User: How does this 93-residue minibinder sit on its target, a DUF4402 domain-containing protein from Pseudomonas?

Target: MEAVPVGNHFVSIYPIPAGITTIVDPAKNTHGVTLRTGYIAPSNGAVDLYCGQVAPTIPGDRTVPIIFSGNGNSAAGSHSEVVLPYPLFVPAGKGLWLGTSVPASTPRPAGIALTWDFLG

Starting binder: SSERVFYYIFIVKDENGKRYVIVAKDLDGKQLASPAELSDDVDSPDDLDEAISEAEFSDEDENLALISEDGTITFDGETYTVEKGWFVTVDED

The predicted pose of the binder on its target:
């Protein structure tokens, strides 16, 4: 058993909508963010967590760095859940966005759960 | 072969300040166990393991584990405020 304390800010999304979802607005990240825990249950494609000064325009936007990601094939019956291996730092002025191309209507759609703290 | 199972374990209060432990399992289905009244604090691995083993999960979709932005959990029409919690990984043989 491994147990990691959660942050004081939470999001849990199931099903994840296709497109880009804002998790942390850069304008609200004035002193930094620690991403404490993360869990992705992917479906038939990638689920990416982007970190940058501006949002990705579409899922797969290579101009915005990805710091946490899961990818899977739910049709193969594999459980490809991905866990954040250690807390990550999000510098002041950067945001977090969630991106996937997988439709929410897909059987066994993608899910994510994240917790974080604002510093300062 | 082994499988990894993931839980959230939360210490929560109802509107009267009474404390409970809430366990969430299977974040694909987001099953939420009935809140269990807290008699002692949860602060050791054995306490977390006991909380998981005593959890009674519902098969009803309406009890999906969703923590609101303001740090609250709703179960069966009751609202609980999260005080602290853990993300727990368990290996099953």
């Amino acid at each position: 058993m491994e147990a990691v304390p959660v942050g004081n800010h939470f999001v849990s999304i199931y099903p994840i909508p296709a497109g880009i979802t804002t998790i942390v607005d850069p304008a609200k990240n004035t002193h930094g963010v620690t991403l404490r825990t993360g869990y992705i249950a992917p479906s038939n494609g990638a689920v990416d967590l982007y970190c940058g000064q501006v949002a990705p325009t579409i899922p797969g936007d290579r101009t915005v760095p990805i710091i946490f990601s899961g990818n899977g094939n739910s049709a193969a019956g594999s459980h490809s859940e991905v866990v954040l291996p250690y807390p990550l730092f999000v510098p002041a002025g950067k945001g977090l966005w969630l991106g996937t191309s997988v439709p929410a209507s897909t059987p066994r759609p993608a899910g994510i759960a994240l917790t974080w703290d604002f510093l300062g | 072969s082994s499988e990894r199972v993931f839980y959230y374990i939360f210490i929560v209060k109802d509107e009267n300040g009474k404390r409970y432990v809430i366990v969430a399992k299977d974040l694909d289905g987001k099953q939420l166990a009935s809140p269990a009244e807290l008699s002692d604090d949860v602060d050791s691995p054995d306490d977390l393991d006991e909380a998981i083993s005593e959890a009674e999960f519902s098969d009803e979709d309406e009890n999906l584990a969703l923590i609101s932005e303001d740090g609250t959990i709703t179960f069966d029409g009751e609202t609980y405020t999260v005080e602290k919690g853990w993300f727990v990984t368990v290996d099953e043989d």

Model: Every structure and outcome here is computed, and none is measured. The binder's sixth strand pairs with the target's N-terminal strand: binder Gly85, Phe87 and Thr89 form backbone hydrogen bonds with target Val6, Val4 and Glu2. Binder Phe6 and Phe87 rest against target Tyr39 and Val83. Each trial makes substitutions in the parent, the best design so far, and is compared with it.

User: Are Glu37Pro and Ile73Val expected to increase affinity?

Model: No change is expected, so the parent stays. Binder loop position 37 and strand position 73 make no lasting target contact before or after.

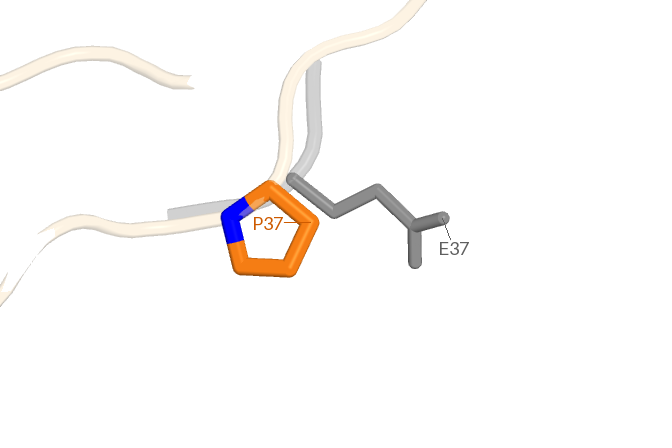
Glu37Pro, with no target residue near enough to draw; close-ups show old side chains gray, new ones orange and target residues blue. Only one of the repeated predictions is pictured each time, with dashes for its possible hydrogen bonds; only those that persist from model to model count as bonds in the text.

User: Is complex formation favoured by Asp26Leu with Ser68Asn?

Model: It is predicted to be favoured, and this becomes the parent. In the binder's second strand, Asp26 had no lasting contact, whereas Leu26 meets target Tyr39, plausibly a better partner for a hydrocarbon than for a carboxylate. The backbones of binder Asp28 and Gly29 gain hydrogen bonds to target Glu81 and Tyr39. Asn68 only grazes target Phe10, though neither substitution is tested alone.

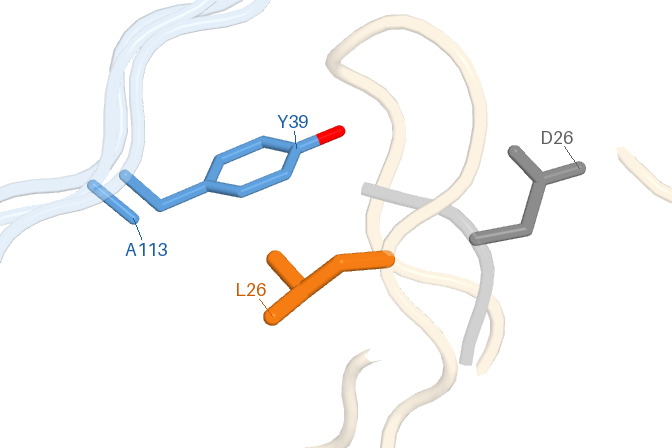
Asp26Leu beside target Tyr39 and Ala113.

User: Which way do Phe6Leu and Leu48Pro shift affinity?

Model: Sharply downward in the prediction. In the binder's first strand, Leu6 keeps target Tyr39 and Val83 but loses Glu81. Pro48 still touches target Met1 and adds Ala3, yet proline may strain the binder's helix. Either could contribute.

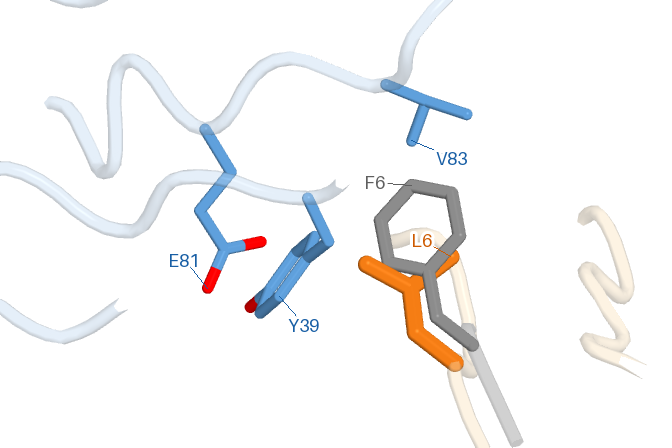
Phe6Leu with target Tyr39, Glu81 and Val83.

User: Should Tyr8Asn, Leu48Phe and Phe87Arg raise affinity?

Model: No, a large decrease is expected, and the binder shifts position. Arg87 keeps the backbone bond but loses target Thr37, Tyr39 and Val83, a largely nonpolar patch that probably suits a charge poorly. First-strand Asn8 only brushes target Val6 and Thr115, where tyrosine lay against both and Ala113. Phe48 trades target Met1 for Ala3.

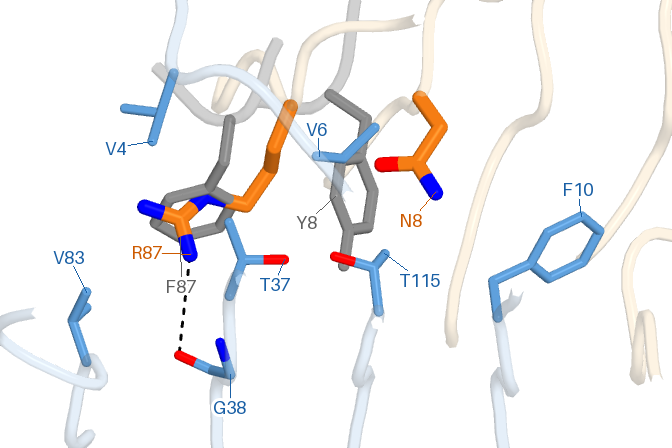
Phe87Arg and Tyr8Asn with target Val4, Val6, Thr37, Val83 and Thr115.

User: Do Tyr8Gln and Ile67Trp favour or disfavour the complex?

Model: Neither, by prediction. Gln8 makes only faint contact with target Ala113 and Thr115, and Trp67, in the binder's fourth strand, sits more loosely on target Phe10 than isoleucine did. The contacts don't explain this tolerance, but the Tyr8 ring appears dispensable here.

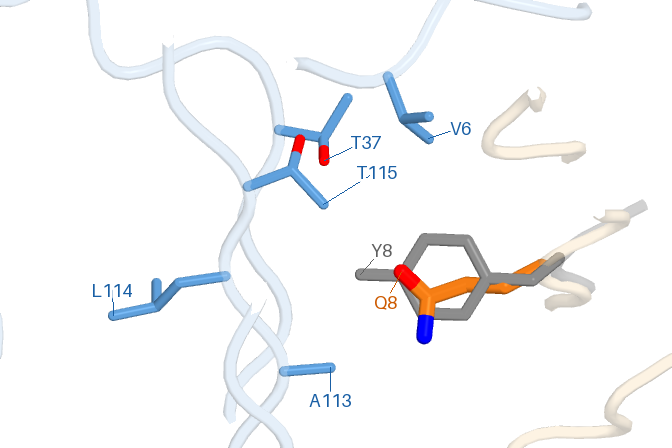
Tyr8Gln near target Val6, Ala113 and Thr115.

User: Where do Asp28Ala, Ile52Met and Phe87Met move affinity?

Model: Predicted affinity drops. Ala28, in a binder loop, keeps the backbone bond to target Glu81 while removing a like charge, and helical Met52 closes on target Met1. Met87 retains phenylalanine's partners and adds target Gly38. These contacts don't account for the drop, though a flexible chain may fill that patch less well than a ring.

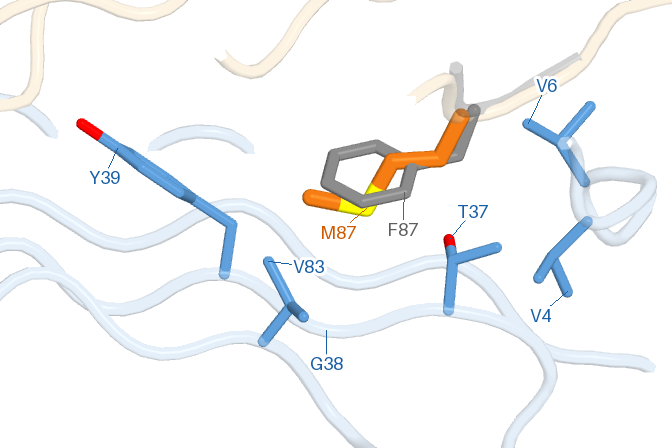
Phe87Met among target Val4, Thr37, Gly38, Tyr39 and Val83.

User: Is higher affinity expected from Phe6Leu, Phe10Leu and Gly29Asp?

Model: No, a decrease is expected. Leu6 now reaches only target Tyr39. Binder Phe10, in the first strand, touched target Val6 and Phe10, and leucine keeps only the latter. Asp29 loses the loop's backbone bond to target Tyr39, perhaps because that shape needs glycine's flexibility.

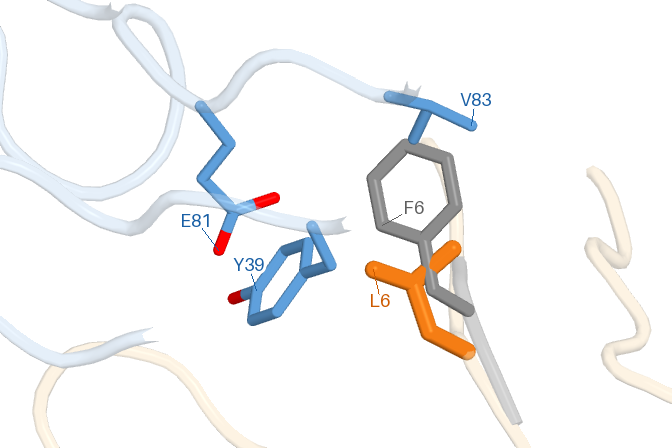
Phe6Leu beside target Tyr39, Glu81 and Val83.

User: How does complex formation respond to Phe10Leu, Leu26Ala and Asp28Gly?

Model: It is disfavoured in the model. Leu10 again loses target Val6, and Ala26 gives up target Tyr39. The backbones of Ala26 and Gly28 now bond to target Ser12, while the loop's bonds to Glu81 and Tyr39 disappear. The new bonds apparently don't make up for the losses.

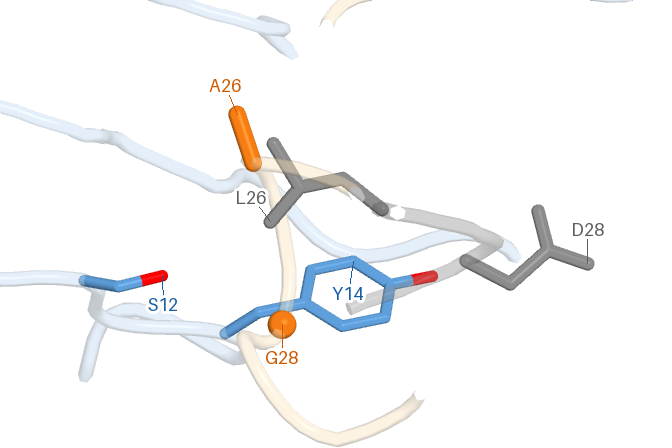
Asp28Gly and Leu26Ala near target Ser12 and Tyr14, with the old binder overlaid on the new pose.

User: In which direction do Phe10His and Phe87Asn shift affinity?

Model: Far downward, as predicted, with no reliable placement of the binder. New contacts therefore can't be read. Both substitutions put polar groups where phenyl rings covered largely nonpolar target surface, a plausible cause.

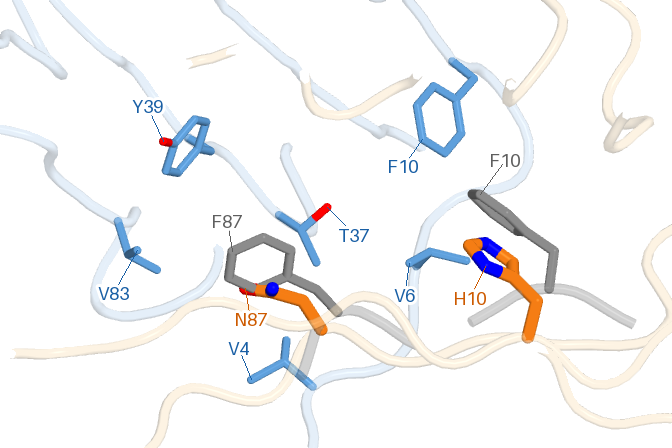
Phe87Asn and Phe10His with target Val6, Phe10, Thr37, Tyr39 and Val83.

User: Would Leu27Thr, Pro45Phe and Ile67Gln increase affinity?

Model: No, it is expected to fall. Helical Phe45 covers target Met1 and Ala3, where proline just brushed Met1, but Gln67 loosens from target Phe10. Second-strand Thr27 remains as marginal as leucine, although the adjoining loop loses its bonds to target Glu81 and Tyr39. Those losses may outweigh the added contact.

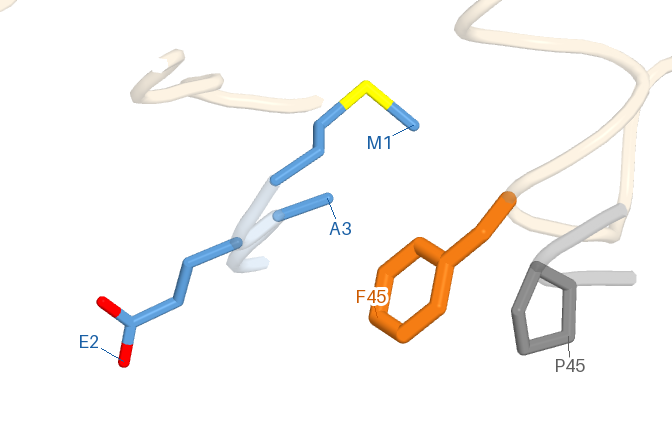
Pro45Phe beside target Met1, Glu2 and Ala3.

User: Is the complex favoured by Lys30Val, Gly71Ile and Gly85Phe?

Model: It is strongly disfavoured in the prediction. Phe85 touches target Val6, Phe10 and Thr115 but loses glycine's backbone bond to Val6, suggesting that bulk disrupts the strand pairing. In other binder strands, Val30 loses lysine's contact with target Tyr14, and Ile71 presses closer to target Phe10.

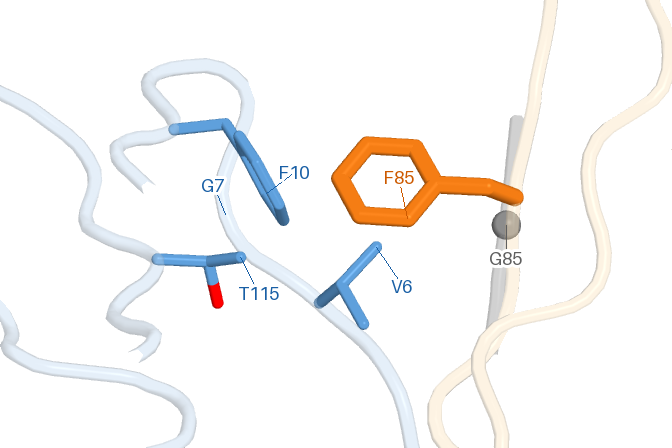
Gly85Phe with target Val6, Gly7, Phe10 and Thr115.

User: Which way does affinity go with Tyr8Phe and Gly85Phe?

Model: Predicted affinity falls steeply, and the model finds no dependable binding arrangement. Position 8 loses only a hydroxyl and tolerated glutamine earlier, so crowding at position 85 is the likelier cause.

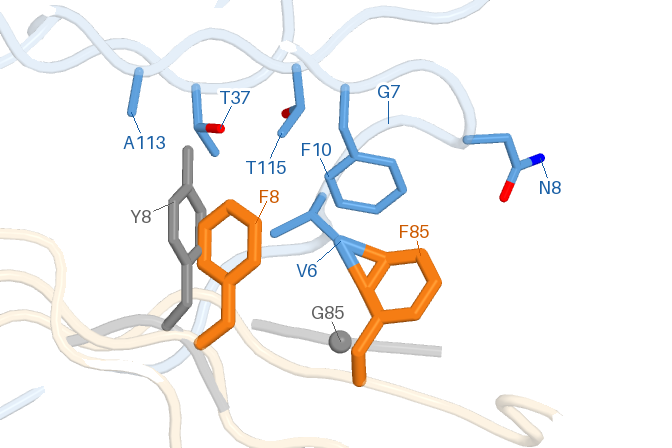
Tyr8Phe and Gly85Phe near target Val6, Phe10, Ala113 and Thr115.

User: Are Ile67Tyr and Gly85Phe expected to raise affinity?

Model: No, a large decrease is expected. Tyr67 keeps contact with target Phe10, but Phe85 again forfeits the backbone bond to target Val6, and binder Phe10 leaves target Phe10. Gly85Phe is never isolated, yet three large drops with different companions point to it.

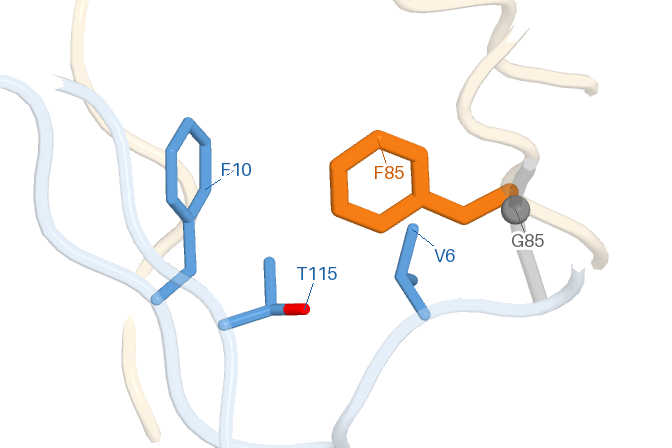
Gly85Phe against target Val6, Phe10 and Thr115.

User: Do Leu26Met and Glu69Asp help or hinder complex formation?

Model: Formation is predicted to be about unaffected. Met26 lies against target Tyr39 as leucine did, suggesting that either sizeable hydrophobic chain serves. Loop residue Asp69, like glutamate, only skims target His9 and Phe10. Binder Asp28 loses its backbone bond to target Glu81 without evident cost.

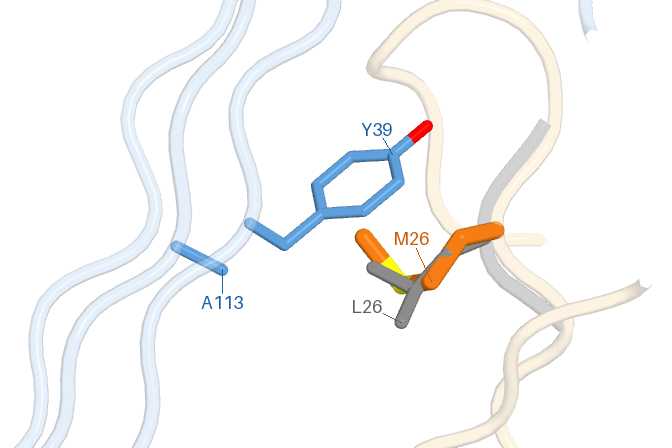
Leu26Met beside target Tyr39 and Ala113.

User: How do Asp49Glu, Leu66Val and Ile67Leu shift affinity?

Model: Upward in the prediction, making this the parent. Ile67 touched only target Phe10, whereas Leu67 lies along Phe10, Val11 and Ser12 and hydrogen-bonds to Ser12 through its backbone. Binder Glu69 gains backbone bonds to target His9 and Phe10. Val66 just reaches target Ser12, and helical Glu49 keeps target Met1. The new strand pairing probably explains the gain, though no single substitution can be credited.

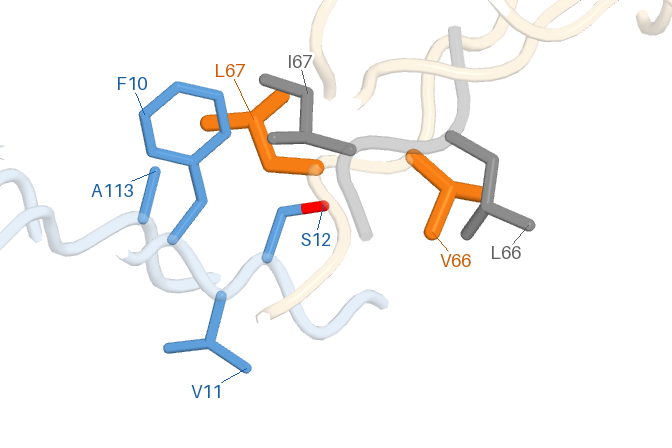
Ile67Leu and Leu66Val alongside target Phe10, Val11 and Ser12.

User: Should Phe6Tyr, Pro45Leu and Ser53Asn increase affinity?

Model: No change is expected, and the parent stays. Tyr6 preserves the ring contacts with target Tyr39 and Val83. Leu45 settles on target Met1 as binder Leu48 leaves it, possibly an even exchange. Helical position 53 has no lasting contact either way.

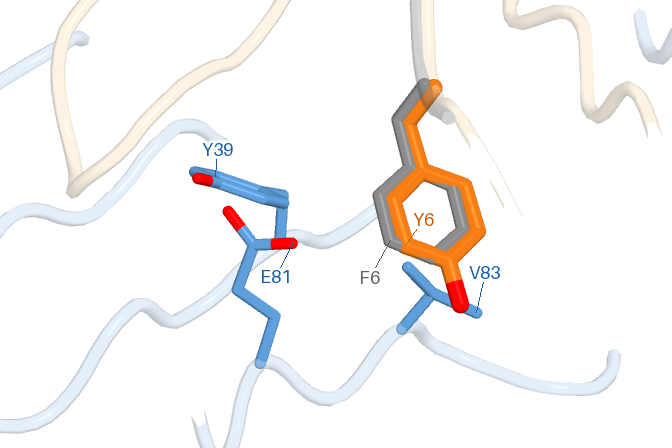
Phe6Tyr with target Tyr39, Glu81 and Val83.

User: Which design is best overall?

Model: The one carrying Asp26Leu, Asp49Glu, Leu66Val, Ile67Leu and Ser68Asn. It is predicted to bind far better than the start, with a confidently modelled interface.

Final binder: SSERVFYYIFIVKDENGKRYVIVAKLLDGKQLASPAELSDDVDSPDDLEEAISEAEFSDEDENLAVLNEDGTITFDGETYTVEKGWFVTVDED

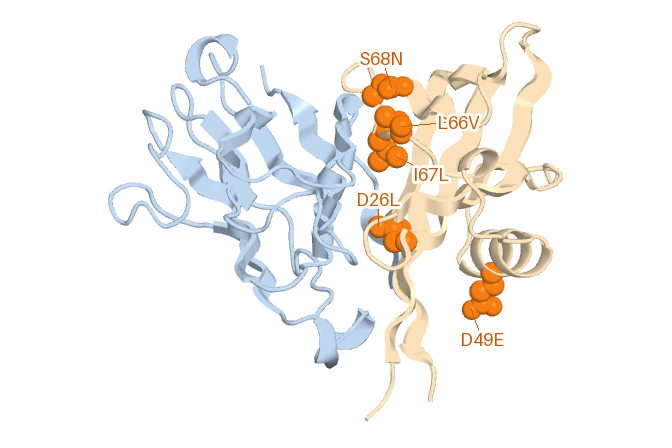
The final complex, with the target pale blue, the binder pale orange and side chains differing from the start as orange spheres.

User: What does this target want from a binder?

Model: The predictions favour backbone pairing along two stretches: binder positions 85, 87 and 89 with target Val6, Val4 and Glu2, and binder 67 and 69 with target Ser12 and Phe10. Glycine suits position 85, and leucine accompanies the pairing at 67.

Around target Tyr39 and Val83, they favour phenylalanine at binder 87, an aromatic ring at 6, and leucine or methionine at 26. Binder Phe10 covers target Val6 and Phe10, and Gly29 supplies a backbone bond to Tyr39. Position 8 is more forgiving, and extra contact with target Met1 brings no evident benefit.

They argue against bulk at 85, polar or charged side chains at 87, smaller side chains at 6 and 10, and possibly proline at 48. Because substitutions always came in groups, each preference remains an inference.